Student: I have two sequences in front of me. The target is a DNA-binding helix-turn-helix protein: MNNRIEEYGKPLGLSQHRLGKKIGISRVSINKIETGKTVPSLKIANDIANVLSVYIYQIFDLDGTGSYECQNCQCSR
The starting binder is a nanobody, numbered straight along its chain: QVQLQESGGGLVQPGGSLRLSCAASGRTDNILNMSWFRQAPGKEREFVAVASIRNGNKFYADSVQGRFTVSRDDAKNTVYLQMNSLKPEDTAVYYCAISKLGYRYRLRIYWGQGTQVTVSS

In silico complex, binder last:
């Protein structure tokens, strides 16, 4: 699953290690998610979104289109 | 364009305090976070603190945790850095930065010009 975890984490000073500590998973697990080698559980994806302070659709390519847009909801603008 | 203006730097004794301010003006829509970085002579720019807008998260570098506090004034698009218990190793140029959503929802980072903080006897 394509994502923007590194892009959104970098300005927050969040390395893979620091992000992993914040949500309670290993740096290796963050790296596998970040590189698209694993799809995170809903809980882990939500925890990442909350730490990065953005909506889950802004981080993860949920519909596979590469748009990172909320297609069927009212999104904050 | 968005413009950032830092202020509040200066010379202070070890153990002293300073409060930095950074005001964002111009195109301030879609700001996601406001942060502080610093660069000491001969070193790379390093992260210090950040305040996220949507949910109010705050993160700090390990070297400043417990001594520095980041805060925001939402109405003024202004971020502050309260620096307490200052040490000589905190001496650096402090830069304000913001992250904004840009074209196609890509993240853009904008930097201020910096303000000098010097901690010495």
């Amino acid at each position: 699953m394509n994502n923007r975890i590194e892009e959104y984490g970098k300005p927050l000073g969040l390395s893979q290690h620091r992000l992993g500590k914040k949500i309670g998973i290993s740096r290796v697990s963050i790296n596998k998610i970040e590189t698209g080698k694993t799809v995170p559980s809903l809980k882990i994806a939500n925890d990442i979104a909350n730490v990065l302070s953005v909506y889950i659709y802004q981080i993860f390519d949920l519909d596979g289109t590469g748009s990172y847009e909320c297609q069927n909801c009212q999104c904050s603008r | 364009q968005v413009q950032l203006q830092e202020s509040g730097g200066g010379l202070v004794q070890p153990g002293g305090s300073l409060r930095l301010s950074c005001a964002a003006s111009g195109r301030t829509d879609n700001i996601l976070n406001m942060s502080w970085f610093r660069q000491a002579p001969g070193k790379e720019r390093e992260f210090v603190a950040v305040a996220s807008i949507r949910n109010g998260n705050k993160f700090y570098a390990d070297s400043v945790q417990g001594r520095f506090t980041v805060s925001r004034d939402d109405a003024k698009n202004t971020v502050y850095l309260q620096m307490n218990s200052l040490k000589p190793e905190d001496t650096a140029v402090y830069y304000c930065a913001i992250s904004k959503l840009g074209y196609r929802y890509r993240l853009r980072i904008y930097w201020g010009q910096g303000t000098q903080v010097t901690v010495s006897s």
How does the binder sit on the target?

Tutor: In the model, all three CDR loops and some framework residues make contact. From CDR1, the binder's Leu32 lies against the target's Tyr8, and Asn33 against Leu12. CDR2 brings Phe59 to a greasy patch around Leu12 and Leu14, while Arg54, Asn55 and Asn57 hydrogen-bond around the target's Asn50 to Val54. CDR3 covers the stretch from Arg4 to Pro11, with Arg106 forming a salt bridge to Glu7. Bear in mind that the structures and effects we discuss all come from a structural model: they are likely, but no experiment has checked them.

Student: Let's start in CDR2, with phenylalanine 59 to glycine. The old ring rests on the target's Leu12, Leu14 and Lys22. Does the glycine variant hold on to the target more tightly?

Tutor: Seemingly not; its predicted grip loosens a great deal, so the baseline stays. The model no longer settles on a reliable binding arrangement, so there are no new contacts to read. Glycine has no side chain to cover those leucines, which probably explains much of the loss.

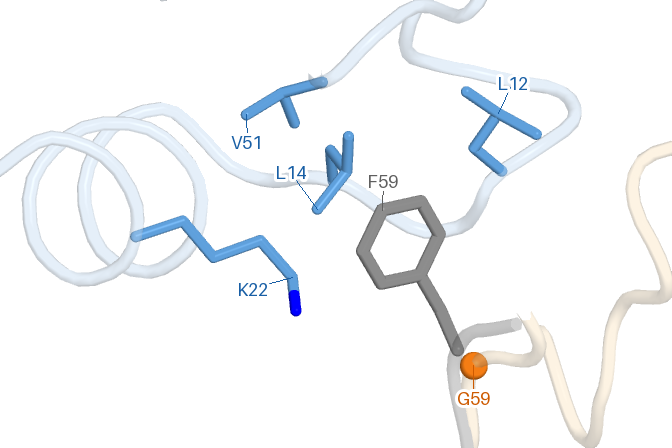
Close-up of phenylalanine 59 to glycine, with the old side chain in gray, the new one in orange and the target's Leu12, Leu14, Lys22 and Val51 in blue. In every panel, a dashed line is a polar contact in that particular model; the description keeps to bonds found in a majority of the models.

Student: Next is serine 99 to alanine, in CDR3. The serine only grazes the target's Pro11. Does this mutation make the binder stickier to the target?

Tutor: No, it is predicted to be far less sticky, and the baseline is unchanged. Again the model gives no dependable pose. Such a slight contact doesn't explain so large a drop, and I'd leave the cause open.

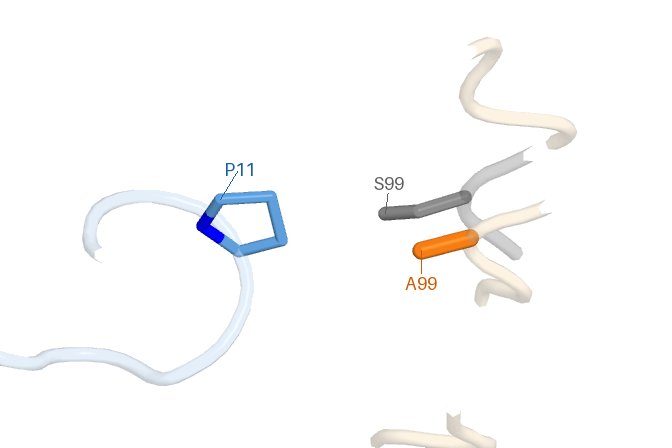
Close-up of serine 99 to alanine beside the target's Pro11.

Student: Back in CDR2, the round is asparagine 57 to aspartate. The asparagine's side chain hydrogen-bonds to the backbone of the target's Asn50 and Val51, and to Ser53. Is the swap expected to be affinity-enhancing or affinity-reducing?

Tutor: Expected to be reducing, and strongly. The baseline stays, and the new contacts can't be read with any confidence. The two side chains are nearly the same size, but aspartate carries a negative charge, so the charge is the likely problem.

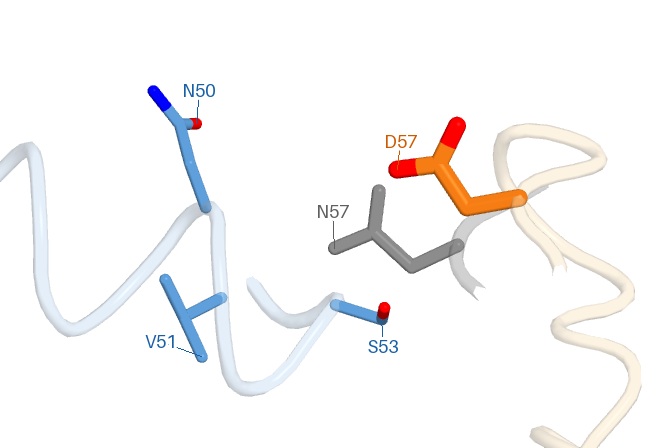
Close-up of asparagine 57 to aspartate near the target's Asn50, Val51 and Ser53.

Student: In CDR1, asparagine 33 sits against the target's Leu12. Does asparagine 33 to glutamine strengthen or weaken the complex with the target?

Tutor: It weakens it greatly, by prediction, so asparagine remains in the baseline. The model finds no trustworthy placement for this variant. Glutamine has the same kind of polar group on a longer chain, so the extra length may be what this spot doesn't accept.

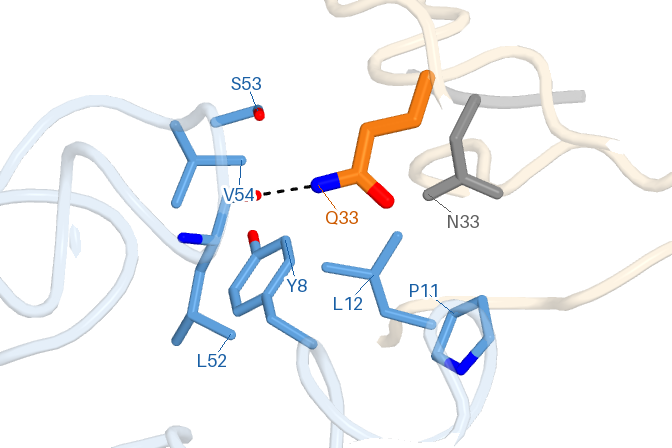
Close-up of asparagine 33 to glutamine, with the target's Tyr8, Pro11, Leu12, Leu52, Ser53 and Val54.

Student: This round has two CDR1 mutations together: leucine 32 to alanine and asparagine 33 to histidine. The leucine lies on the target's Tyr8, the asparagine on Leu12. Does the double variant hold on more tightly?

Tutor: Seemingly not; its modelled grip is much looser, and neither mutation is kept. The pose is too uncertain to give contacts. Alanine offers less greasy surface to Tyr8, and histidine is bulkier than asparagine. Either could hurt, but the pair can't tell us which does.

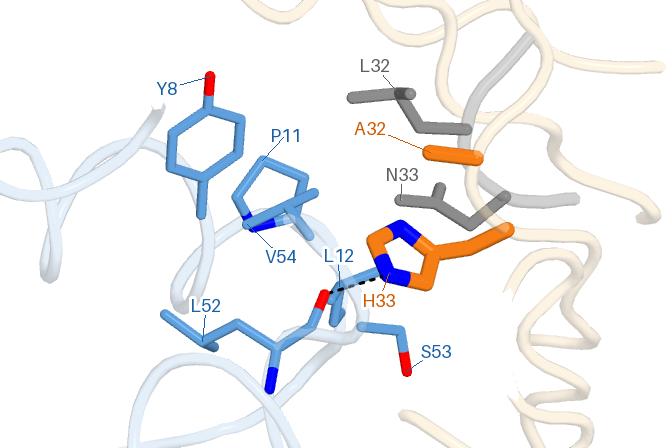
Close-up of leucine 32 to alanine and asparagine 33 to histidine, with the target's Tyr8, Pro11, Leu12, Leu52, Ser53 and Val54.

Student: What about leucine 32 to tyrosine on its own? The baseline leucine still rests on the target's Tyr8. Does it make this binder stickier?

Tutor: No, it is predicted to be less sticky, so leucine stays. Yet the tyrosine itself is busy: it hydrogen-bonds to the backbone of the target's Tyr8 and Leu52, and touches Tyr8, Leu12, Ser53 and Val54. Meanwhile, in CDR3, the binder's Tyr105 loses its bond to Arg4 and its contact with Glu69, and Ile109 comes off Pro11. Perhaps the larger side chain gains locally at CDR3's expense.

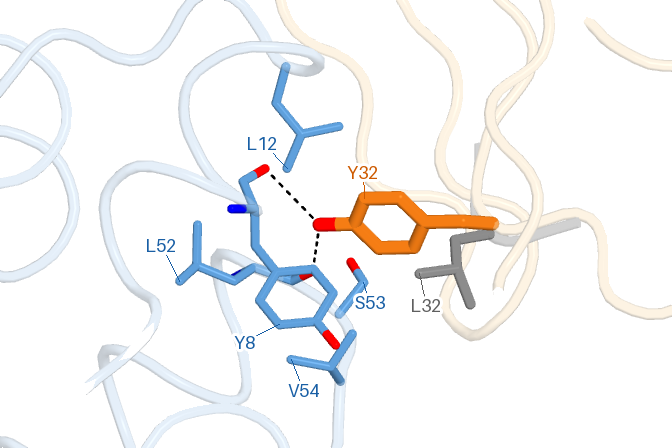
Close-up of leucine 32 to tyrosine around the target's Tyr8, Leu12, Leu52, Ser53 and Val54.

Student: Now tyrosine 105 to asparagine, in CDR3. The tyrosine's backbone hydrogen-bonds to the target's Arg4 and Tyr8, and its ring lies against Glu69. Is this expected to be affinity-enhancing or affinity-reducing?

Tutor: Expected to be enhancing, so Asn105 joins the baseline. Both backbone bonds remain, and the new side chain hydrogen-bonds to the backbone of the target's Tyr68. A likely reason is that a small polar group suits this spot better than a large ring beside a charged glutamate.

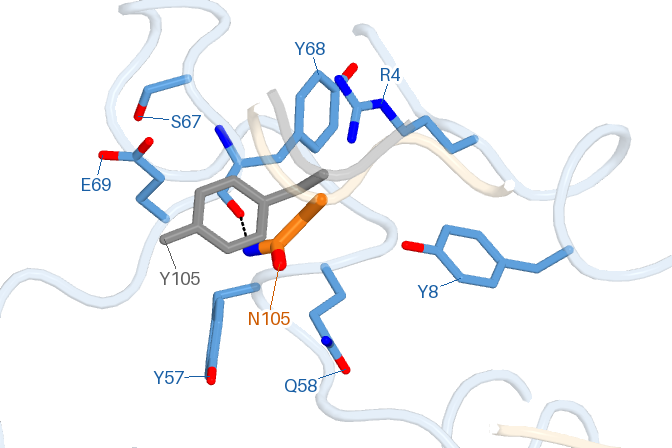
Close-up of tyrosine 105 to asparagine, with the target's Arg4, Tyr8, Tyr57, Gln58, Ser67, Tyr68 and Glu69.

Student: With Asn105 in place, two mutations come together: serine 52 to alanine in CDR2 and leucine 101 to threonine in CDR3. The serine now has only light contact with the target's Leu12 and Ser53, while the leucine sits on Tyr8. Do they strengthen or weaken the complex?

Tutor: The pair is predicted to strengthen it, and both are carried forward. Ala52 still brushes Ser53, and Thr101 still rests on Tyr8. The contacts hardly change, so they don't explain the gain, and we can't say which mutation earns it.

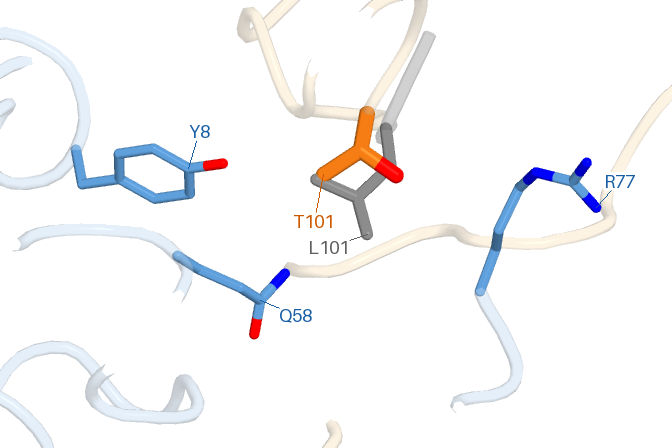
Close-up of leucine 101 to threonine, with the target's Tyr8, Gln58 and Arg77.

Student: Next, arginine 106 to lysine in CDR3. The arginine pairs with the target's Glu7 but also lies against Arg4, which has the same charge. Does the lysine variant hold on more tightly?

Tutor: Seemingly not; its predicted grip stays similar, and arginine is kept. Lysine makes only slight contact with Arg4 and Glu7, while the binder's Asn105 picks up a contact with the target's Gln58. Both side chains are positive, which may be why the swap costs so little.

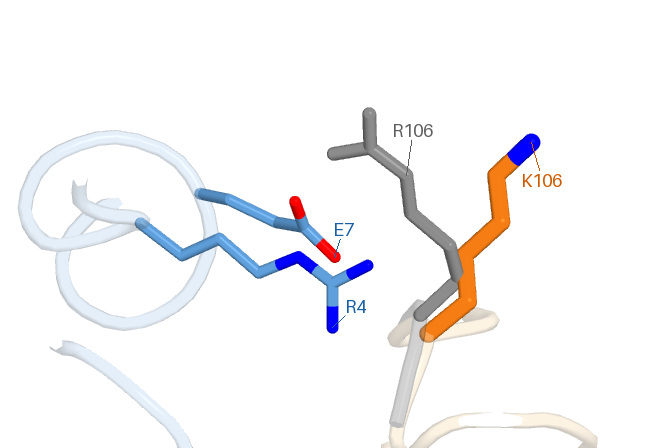
Close-up of arginine 106 to lysine between the target's Arg4 and Glu7.

Student: Another pair: valine 50 to leucine in CDR2 and leucine 107 to tyrosine in CDR3. Val50 touches the target's Leu12. Leu107 lies on Glu7, Tyr8 and Pro11, and its backbone bonds to Glu7. Does this make the binder stickier?

Tutor: No, it is predicted to be much less sticky, so both originals stay. The model can't place the variant reliably. Both replacements are larger, so crowding is a fair guess, but the two effects can't be separated.

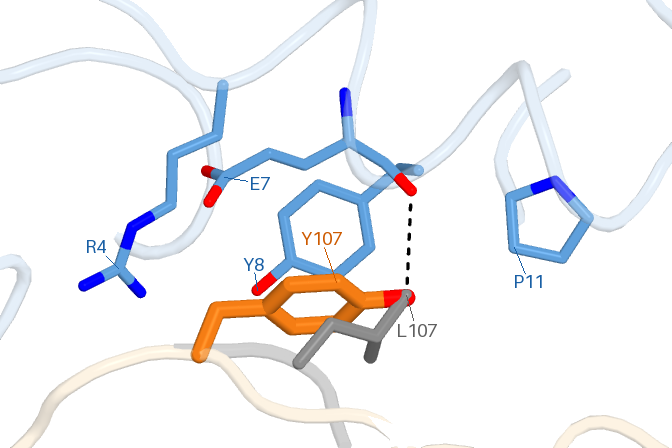
Close-up of leucine 107 to tyrosine, with the target's Arg4, Glu7, Tyr8 and Pro11.

Student: Serine 35 to asparagine is in CDR1, where the serine barely reaches the target's Pro11. Enhancing or reducing?

Tutor: Expected to be reducing, so serine stays in the baseline. The asparagine does gain a hydrogen bond to the backbone of Pro11, but the binder's Thr101 loses its contact with the target's Tyr8. The bulkier side chain may disturb its surroundings more than its new bond repays.

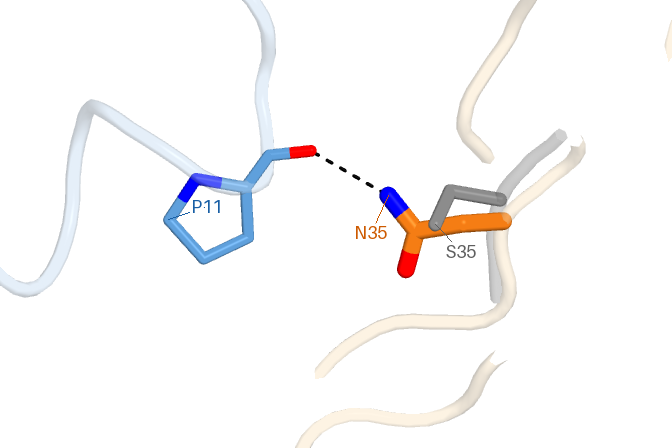
Close-up of serine 35 to asparagine beside the target's Pro11.

Student: In CDR2, arginine 54 lies along the target's Ser53, Val54 and Tyr55. Does arginine 54 to alanine strengthen or weaken the complex?

Tutor: It weakens it severely, according to the model, and arginine remains. Alanine only skims Ser53, and Thr101 again comes away from the target's Tyr8. Alanine is probably too short to cover the surface that arginine does.

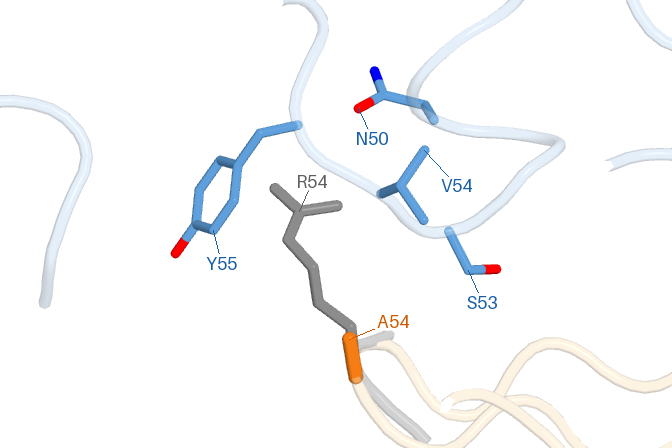
Close-up of arginine 54 to alanine, with the target's Asn50, Ser53, Val54 and Tyr55.

Student: We return to position 57, this time asparagine to alanine. The baseline asparagine still bonds to the backbone of the target's Asn50 and Val51, and to Ser53. Does the alanine variant hold on more tightly?

Tutor: Seemingly not; its predicted grip loosens, and asparagine stays. Alanine makes no lasting contact with the target. It has no polar group to replace those hydrogen bonds, which likely accounts for the loss.

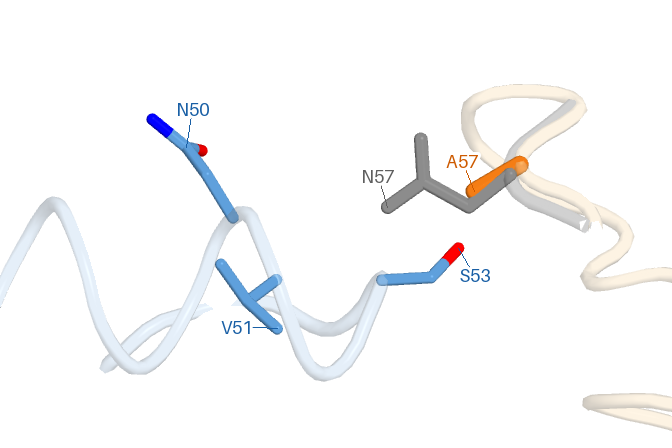
Close-up of asparagine 57 to alanine near the target's Asn50, Val51 and Ser53.

Student: Leucine 32 to tyrosine comes up again, but now the baseline carries Ala52, Thr101 and Asn105. The leucine still sits on the target's Tyr8. Does the mutation make this binder stickier?

Tutor: Yes, stickier by prediction, so Tyr32 enters the baseline. It hydrogen-bonds to the backbone of the target's Tyr8 and Leu52 and touches Tyr8, Leu12 and Val54. The binder's Leu107 and Ile109 lose their contacts with Pro11. The tyrosine's own contacts are much as before, so the changed background probably matters, though we can't tell which of its three mutations does.

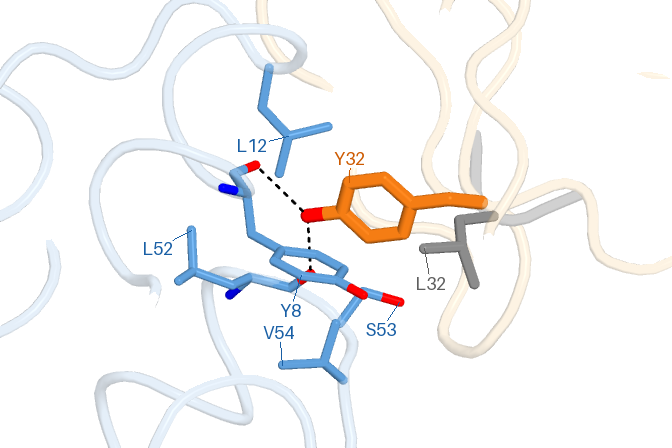
Close-up of leucine 32 to tyrosine in the updated binder, with the target's Tyr8, Leu12, Leu52, Ser53 and Val54.

Student: Then asparagine 105 to proline. The asparagine's backbone bonds to the target's Arg4 and Tyr8, and its side chain to the backbone of Tyr68. Enhancing or reducing?

Tutor: Expected to be reducing, so asparagine stays. Proline has only faint contact with Arg4 and Glu7. Thr101 leaves the target's Tyr8, and the binder's Arg104 loses its backbone bond to Arg4 and its contact with Ser67. Proline is rigid and lacks asparagine's polar side chain, which may be why this part of the loop lets go.

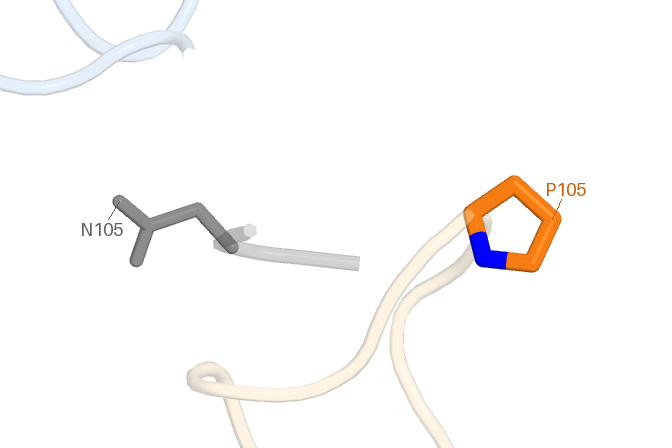
Close-up of asparagine 105 to proline, the old binder laid onto the new pose, with no target residue close enough to be drawn.

Student: And asparagine 105 to tyrosine, which restores the starting residue in the newer binder? The asparagine's contacts are the ones we just listed. Does it strengthen or weaken the complex?

Tutor: It is predicted to weaken it, so Asn105 stays. Tyrosine keeps the backbone bonds to Arg4 and Tyr8 and lies on Glu69 again, but the side-chain bond to Tyr68 is gone and Arg104 leaves Ser67. This agrees with the earlier swap in the other direction: asparagine's small polar side chain seems to suit the spot better.

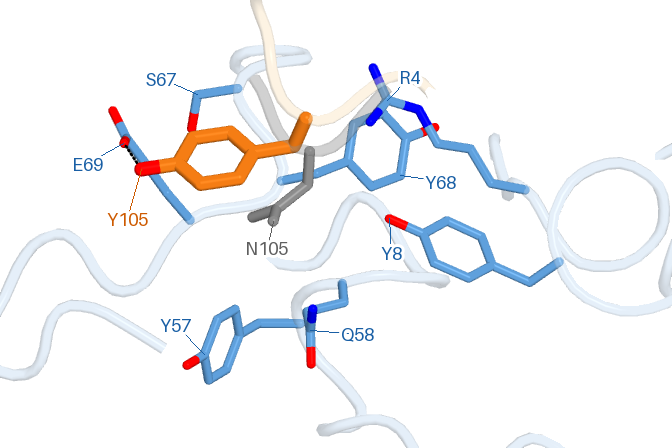
Close-up of asparagine 105 to tyrosine, with the target's Arg4, Tyr8, Tyr57, Gln58, Ser67, Tyr68 and Glu69.

Student: So where does the binder end up?

Tutor: The best design carries Tyr32, Ala52, Thr101 and Asn105, and is predicted to bind far better than the start.
Final binder: QVQLQESGGGLVQPGGSLRLSCAASGRTDNIYNMSWFRQAPGKEREFVAVAAIRNGNKFYADSVQGRFTVSRDDAKNTVYLQMNSLKPEDTAVYYCAISKTGYRNRLRIYWGQGTQVTVSS

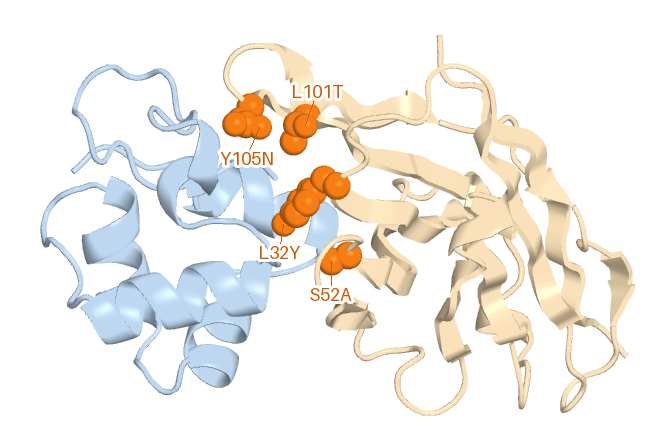
The whole final complex, with the target in pale blue, the binder in pale orange and the side chains that differ from the start as orange spheres.

Student: What does this target want from a binder, then?

Tutor: The predictions favor a large greasy side chain at 59, over the target's Leu12 and Leu14, and a long one at 54, along Ser53 to Tyr55. At 57 they favor a neutral polar asparagine: both a negative charge and a plain alanine cost affinity in the model. Asparagine also looks best at 33, where glutamine fails, though histidine was only seen alongside another change.

In CDR3, position 105 favors asparagine over tyrosine or proline, and 106 seems to need only a positive charge near Glu7. Tyrosine at 32 can reach Tyr8, Leu12 and Leu52, but its value depends on the rest of the binder. Small residues at 35 and 99 are best left alone, even though their contacts are slight.

Some lessons stay uncertain. Ala52 and Thr101 help as a pair, and enlarging 50 and 107 together hurts, with no way to divide the credit or blame. The broader caution is that a new hydrogen bond isn't enough if the mutation loosens contacts elsewhere.